Biochemist: The target is the ATP-dependent Clp protease adaptor ClpS from Pelagibacterium: MSDTSTEKSTKTITKPEKPRLHKVILVNDDFTPREFVVTVLKKVFALTEDEAYARMMTAHTHGVCTIAVYTREVAETKAEDAIEAGQRAGFPLMVTTEPEE

The starting minibinder is: SEEEFRRLQELRIALIEILEEFLRDPGLRKRGVRAFHRQVRHSAPGEGAKRVEREFSRRIEELEELGEAGDDEEFERAVRRLIEELRQ

Co-folded model of the target and the binder:
Amino acid sequence: MSDTSTEKSTKTITKPEKPRLHKVILVNDDFTPREFVVTVLKKVFALTEDEAYARMMTAHTHGVCTIAVYTREVAETKAEDAIEAGQRAGFPLMVTTEPEE
Amino acid sequence: SEEEFRRLQELRIALIEILEEFLRDPGLRKRGVRAFHRQVRHSAPGEGAKRVEREFSRRIEELEELGEAGDDEEFERAVRRLIEELRQ
Repeated sequence: MSDTSTEKSTKTITKPEKPRLHKVILVNDDFTPREFVVTVLKKVFALTEDEAYARMMTAHTHGVCTIAVYTREVAETKAEDAIEAGQRAGFPLMVTTEPEE
Repeated sequence: SEEEFRRLQELRIALIEILEEFLRDPGLRKRGVRAFHRQVRHSAPGEGAKRVEREFSRRIEELEELGEAGDDEEFERAVRRLIEELRQ
């Protein structure tokens, strides 16, 4: 067996390509109530109350906060779910995605 | 439909409020404009809302470009023009 690096490296050959991850980003807005933001972060993104509050406050103080990171398709679904929740409650909850570098 | 009309009016009001936030906080002019675009696209459930989204698509892309370039004066001018159009 001349595969000196390859028994460990041939597993690399059979590995699927690494999926490109995407951030879901909360963008501050002055009209969505803080309590509602926390609620959405808990329900849609499965954050604890402390985690959700911290992310909401980060967006408030810095303008933006990364909520979580997922594969592209999941990140898009999460962003749309958050936006829909805001629209149903009458709030312009600001969420976007971008690739994680 | 009546629900579609109501949603369109609520969307228009919310879009104006968000655009005014971009005037107040320059830090929102990159990711904020991207999030704004998502609000418009998500809120287009009928033909009337889709027509509004198409009419504003190029304007929103221009805002994205101006925000990325840091052209604050041009960004603000474009935002104020868009707010005025939305109010009509």

Where do they meet?

Structural biologist: All structures and outcomes here are computed, and none is measured. The binder's first helix lies by target loops carrying Asp30, Phe31, Pro92 and Met94. Its second crosses strands bearing Ile25, Val27, Val64, Thr96 and Glu98, reaching a target helix with Glu76, Ile83 and Gln87. Each mutant is compared with the best design so far, the parent sequence.

Biochemist: What do R34L and A35I do in the second helix?

Structural biologist: Together they are predicted to be very harmful. In the parent sequence, Arg34 hydrogen-bonds to the backbone of target Thr97, and Ala35 nestles against target Val27, Met94 and Val95. The mutant cannot be placed reliably. Leucine cannot form that bond and isoleucine may crowd alanine's space, but the effects are not separated.

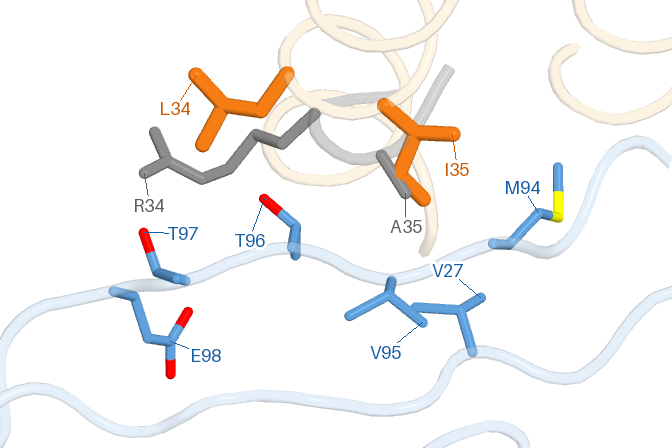
R34L and A35I near target Val27, Met94 and Thr97, with old side chains gray, new ones orange and target residues blue. Dashes in these pictures mark polar contacts in a single prediction; the discussion ignores those that don't recur across predictions.

Biochemist: And R31H, in the same helix?

Structural biologist: Computed binding goes up, making this the parent sequence. Arg31 lies against target Ile25 and Val64 and forms a salt bridge with Glu98, but sits near the positive target Lys23. His31 keeps the hydrophobic contacts, adds target Thr96 and hydrogen-bonds to Glu98. A compact, mostly neutral ring probably fits this surface while easing the repulsion.

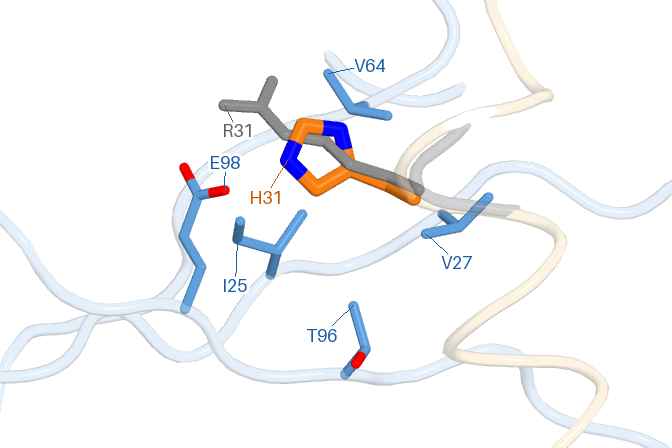
R31H among target Ile25, Val64, Thr96 and Glu98.

Biochemist: What about R38L with H42F, further along?

Structural biologist: The mutant ranks far lower, with no dependable binding arrangement. Binder Arg38 forms salt bridges with target Glu76 and Glu80 and hydrogen bonds with Thr96 and Thr97. Binder His42 also bonds to Glu80, beside target Ile83. Hydrophobic replacements would leave those polar groups without partners.

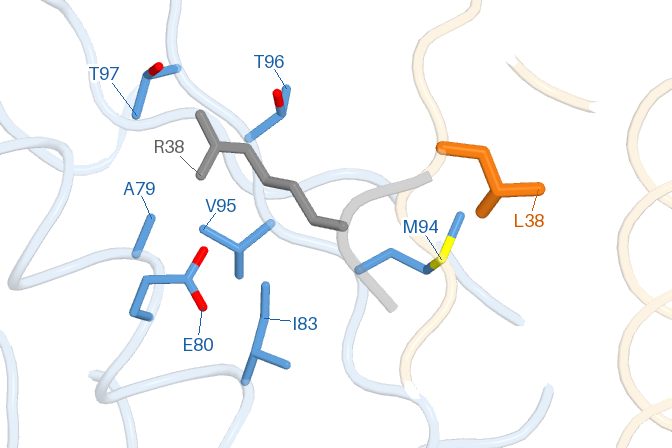
R38L, laid onto the earlier design's pose, near target Glu80, Ile83, Thr96 and Thr97.

Biochemist: How does E21R with R34K fare?

Structural biologist: It ranks about level, so the parent sequence stays. In the first helix, Glu21 sits near the like-charged target Asp30, and Arg21 turns that into a salt bridge. Lys34 keeps arginine's contact with target Thr96 but loses the salt bridge it now makes with Glu98. The changes may cancel, or both may matter little.

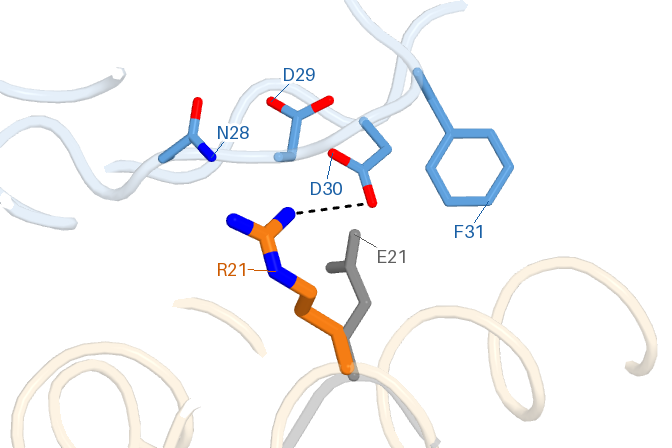
E21R beside target Asp29, Asp30 and Phe31.

Biochemist: And E21S with G27R?

Structural biologist: This pair is predicted to be helpful and is carried forward. Ser21 has no steady target contact, but removes the negative charge near target Asp30. Where Gly27 offers no lasting contact at the start of the second helix, Arg27 reaches target His62 and hydrogen-bonds to the Thr61 backbone. Binder Phe22 also meets target Met94. Either mutation could account for the gain.

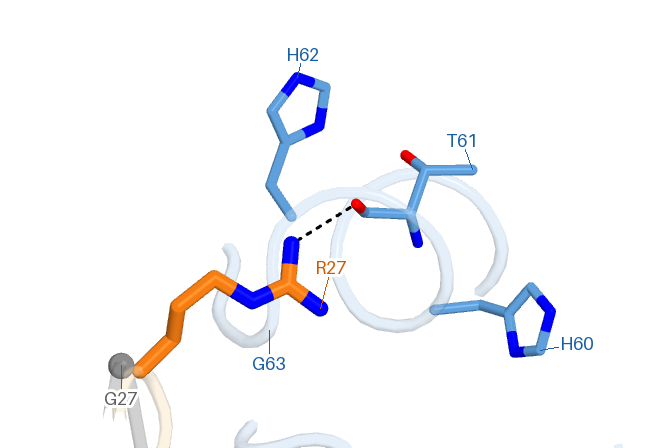
G27R beside target Thr61 and His62.

Biochemist: What happens with E17Q and F22L in the first helix?

Structural biologist: The mutant ranks higher and becomes the parent sequence. Glu17 rests against target Phe31, while Gln17 touches both Phe31 and Pro92. A neutral amide plausibly suits those nonpolar rings better than a charge. Leu22 gives up phenylalanine's contact with target Met94, so that contact seems dispensable, though neither mutation can take sole credit.

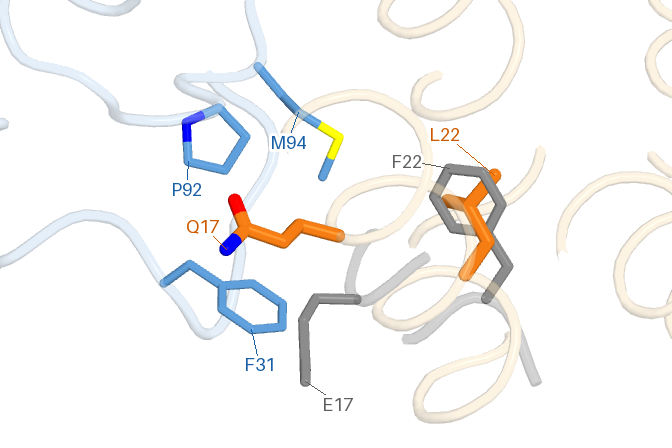
E17Q and F22L near target Phe31, Pro92 and Met94.

Biochemist: What about R34I with Q39K?

Structural biologist: They are predicted to be harmless, but bring no gain and are not kept. Ile34 only grazes target Thr96, which arginine lies against. Gln39 hydrogen-bonds to target Gln87 and the Leu93 backbone, whereas Lys39 merely brushes that region. The contacts do not explain why this costs so little. Tolerance of isoleucine at 34 does cast suspicion on A35I in the earlier pair.

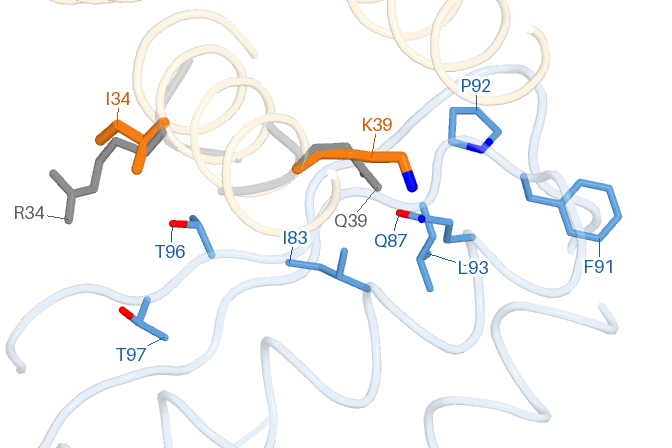
R34I and Q39K near target Gln87, Leu93 and Thr96.

Biochemist: And I18G with H31Y?

Structural biologist: Computed binding goes down, so both are dropped. In the first helix, Ile18 covers target Pro92 and Met94, which glycine hardly reaches. Tyr31 retains histidine's contacts, including the hydrogen bond to target Glu98. Lost packing and glycine's tendency to loosen helices are plausible causes, although the bulkier tyrosine could contribute.

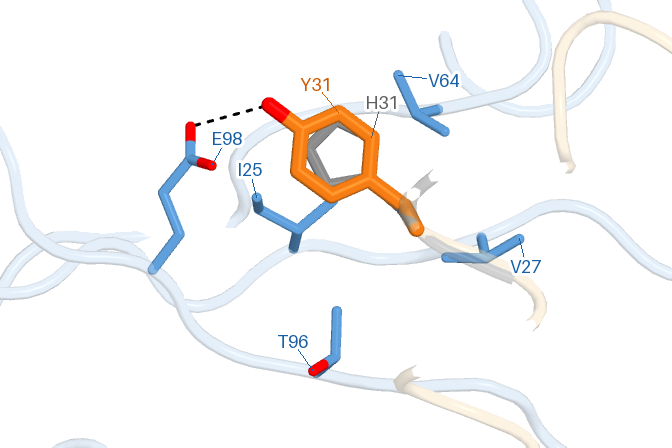
H31Y among target Ile25, Val64, Thr96 and Glu98.

Biochemist: What does R38L do alongside H42V?

Structural biologist: It ranks much lower, and the model finds no convincing placement. The parent sequence has Arg38 paired with target Glu76 and bonded to Thr97, and His42 bonded to target Glu84. Leucine and valine can do none of this. R38L is common to both mutants at these positions, but His42 changes each time, so arginine's share is uncertain.

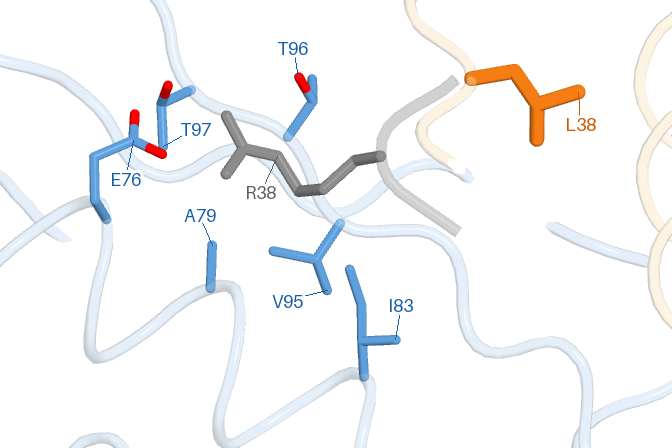
R38L, superimposed on the earlier design's pose, near target Glu76, Ile83 and Thr97.

Biochemist: How about I18T alone?

Structural biologist: It is predicted to be helpful and joins the parent sequence. Thr18 keeps contact with target Met94 but releases Pro92. Elsewhere, binder Glu20 meets target Phe31, binder Ser21 meets target Asp29, and binder Lys30 pairs with target Glu98, while some hydrogen bonds to target Gln87 and Glu84 disappear. The smaller side chain may let the binder settle differently. The Gly18 mutant gains the same contacts, however, so they cannot be the whole explanation.

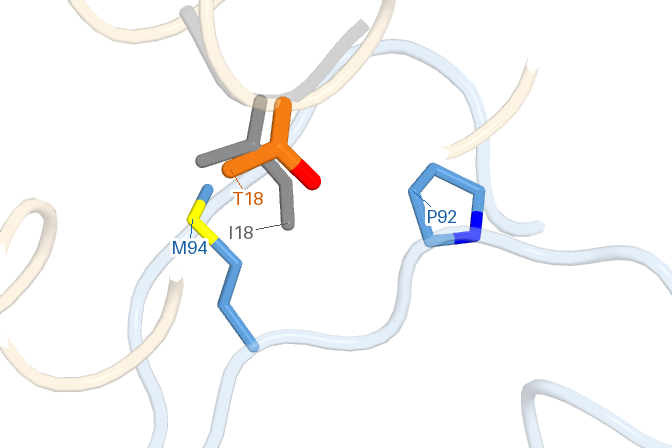
I18T beside target Pro92 and Met94.

Biochemist: And T18Q at that position?

Structural biologist: Computed binding is essentially unchanged, and threonine stays. Gln18 keeps target Met94, regains Pro92 and hydrogen-bonds to its backbone. Meanwhile, binder Arg34 and Gln39 lose backbone hydrogen bonds with the target, possibly offsetting that gain. Small size alone evidently does not explain the preference here, since both polar residues do well.

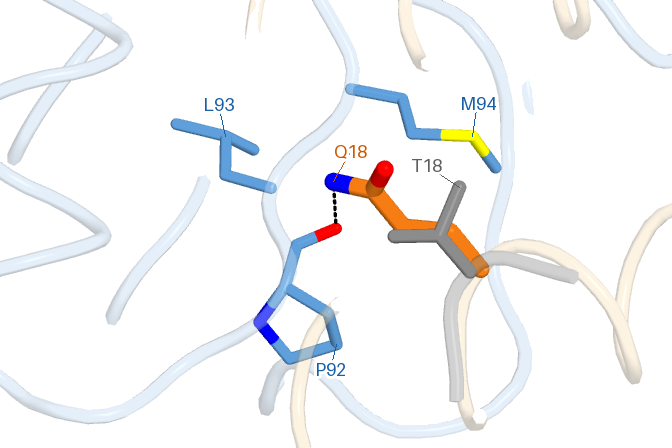
T18Q near target Pro92, Leu93 and Met94.

Biochemist: What comes of Q17E with G32S?

Structural biologist: The prediction is severely harmful, with no trustworthy complex. Q17E restores a charge beside target Phe31 and Pro92. Gly32, in the second helix, just skims target Val27 and Met94, perhaps leaving no room for serine. Earlier designs dock with Glu17, which points toward G32S without isolating it.

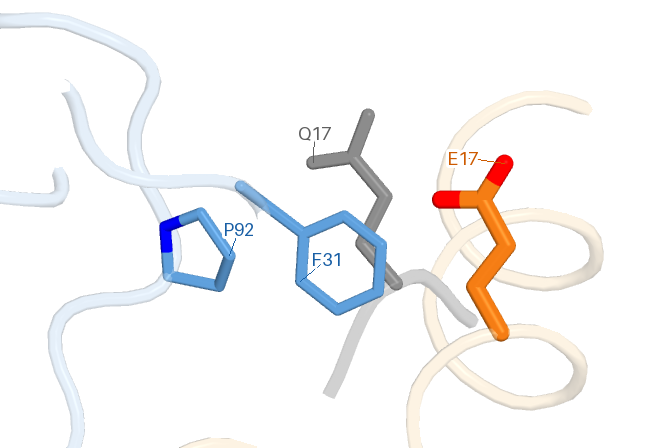
Q17E beside target Phe31 and Pro92.

Biochemist: And R27G with Q39Y?

Structural biologist: Computed binding drops sharply. Gly27 loses arginine's hold on target Thr61 and His62. Tyr39 lies against target Ile83, Gln87, Pro92 and Met94, but lacks the hydrogen bonds of Gln39, and binder Arg38 loses its bond to target Thr96. The added packing apparently cannot compensate, though either mutation may dominate.

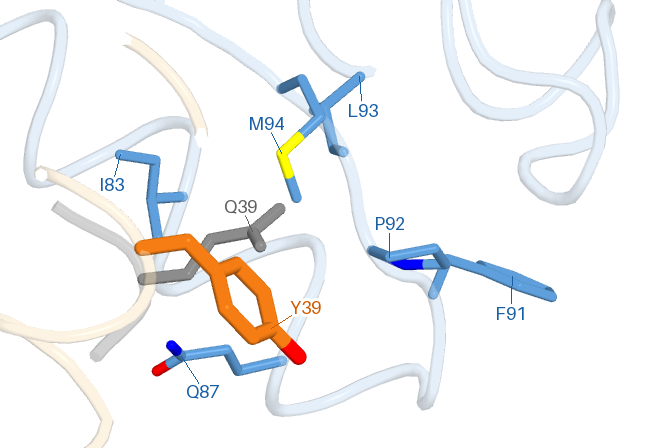
Q39Y among target Ile83, Gln87, Pro92 and Met94.

Biochemist: What about A14P and E20D in the first helix?

Structural biologist: The pair is predicted to be harmless and is not adopted. Pro14 touches target Pro92 as alanine does, and Asp20 touches target Phe31 as glutamate does. Proline usually strains a helix, but the preserved contacts suggest that the model accommodates it here.

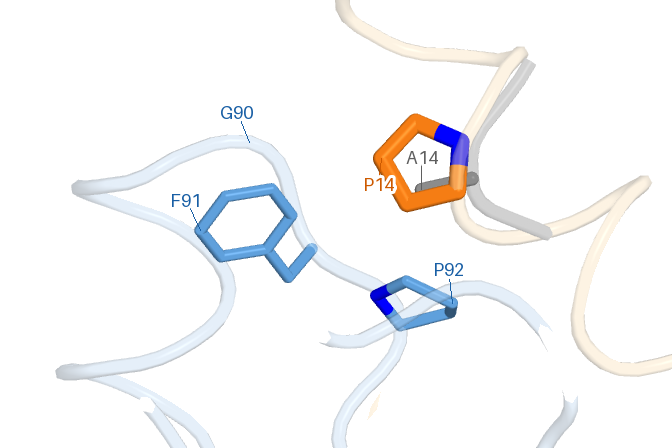
A14P near target Phe91 and Pro92.

Biochemist: How does Q17S do by itself?

Structural biologist: It ranks far below the parent sequence. Ser17 still touches target Phe31 and Pro92, but binder Glu20, Ser21 and Gln39 lose their respective contacts with target Phe31, Asp29 and Ile83. Glutamine's length may help seat the helix, which would mean that being polar and neutral is not enough.

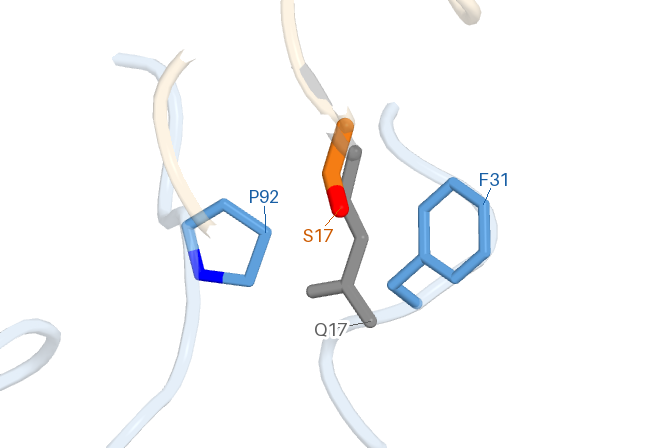
Q17S beside target Phe31 and Pro92.

Biochemist: And R24N, at the end of that helix?

Structural biologist: Computed binding holds steady, and the parent sequence stands. The salt bridge from Arg24 to target Asp30 becomes a hydrogen bond from Asn24, and binder Ser21 gains a bond to the Asp30 backbone. A neutral donor seems to serve as well as a positive charge.

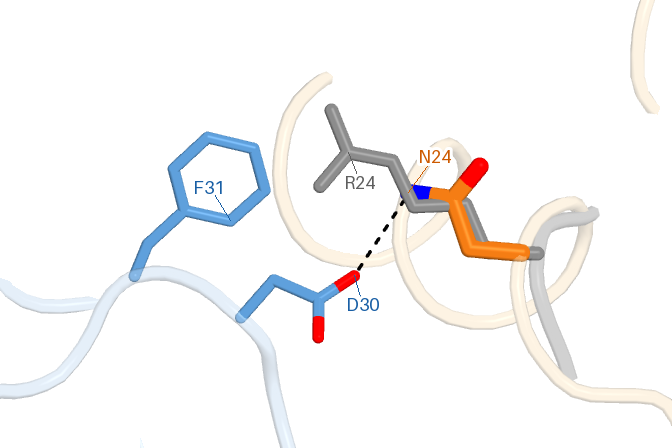
R24N near target Asp30 and Phe31.

Biochemist: What does G32I do?

Structural biologist: It is predicted to be strongly harmful and is discarded. Despite its bulk, Ile32 touches target Val27 and Met94 only lightly, as glycine does. Binder Arg27 loses its bond to target Thr61, and binder Glu20 and Ser21 lose their contacts with target Phe31 and Asp29. A side chain here probably displaces the binder, which would also fit the G32S result.

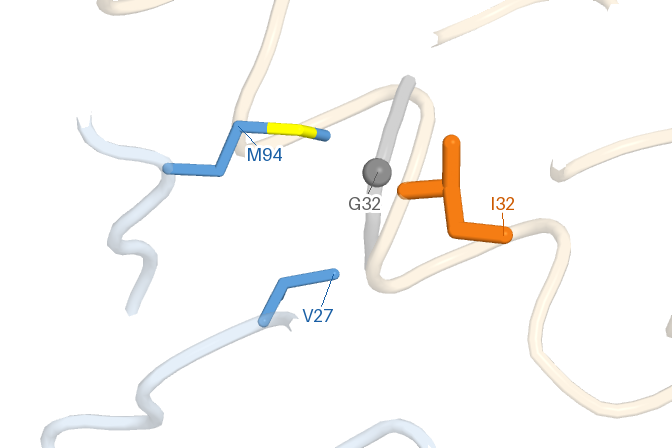
G32I beside target Val27 and Met94.

Biochemist: Which design is best overall?

Structural biologist: The one carrying E17Q, I18T, E21S, F22L, G27R and R31H. It ranks far higher than the start, with a confidently predicted interface: SEEEFRRLQELRIALIQTLESLLRDPRLRKHGVRAFHRQVRHSAPGEGAKRVEREFSRRIEELEELGEAGDDEEFERAVRRLIEELRQ

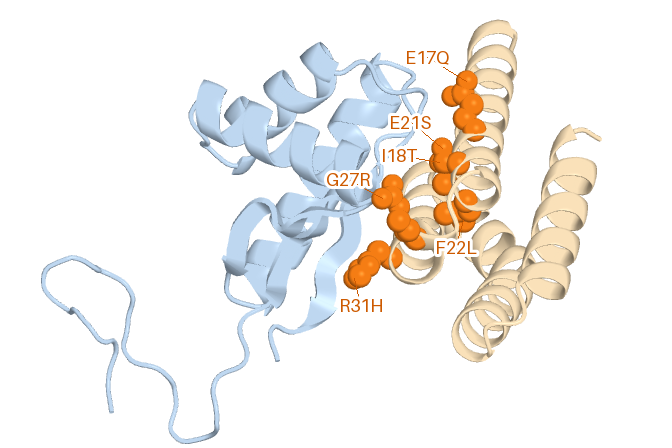
The final complex, with the target pale blue, the binder pale orange and side chains that differ from the start as orange spheres.

Biochemist: So what does this target want from a binder?

Structural biologist: In the binder's second helix, the predictions favor histidine at 31 over the target's Ile25, Val64 and Glu98, and glycine at 32 beside Val27 and Met94. They also favor keeping Arg38 and His42 for the acidic target helix, Ala35 against Met94, and Arg27 by Thr61, although that evidence comes from paired mutations. Positions 34 and 39 allow some variation.

In the first helix, they favor glutamine at 17 against target Phe31 and Pro92, threonine or glutamine at 18 by Met94, and a hydrogen-bond donor at 24 for Asp30, probably with no acidic residue at 21. They argue against adding bulk at 32, shortening 17 to serine, or making 38 and 42 both hydrophobic.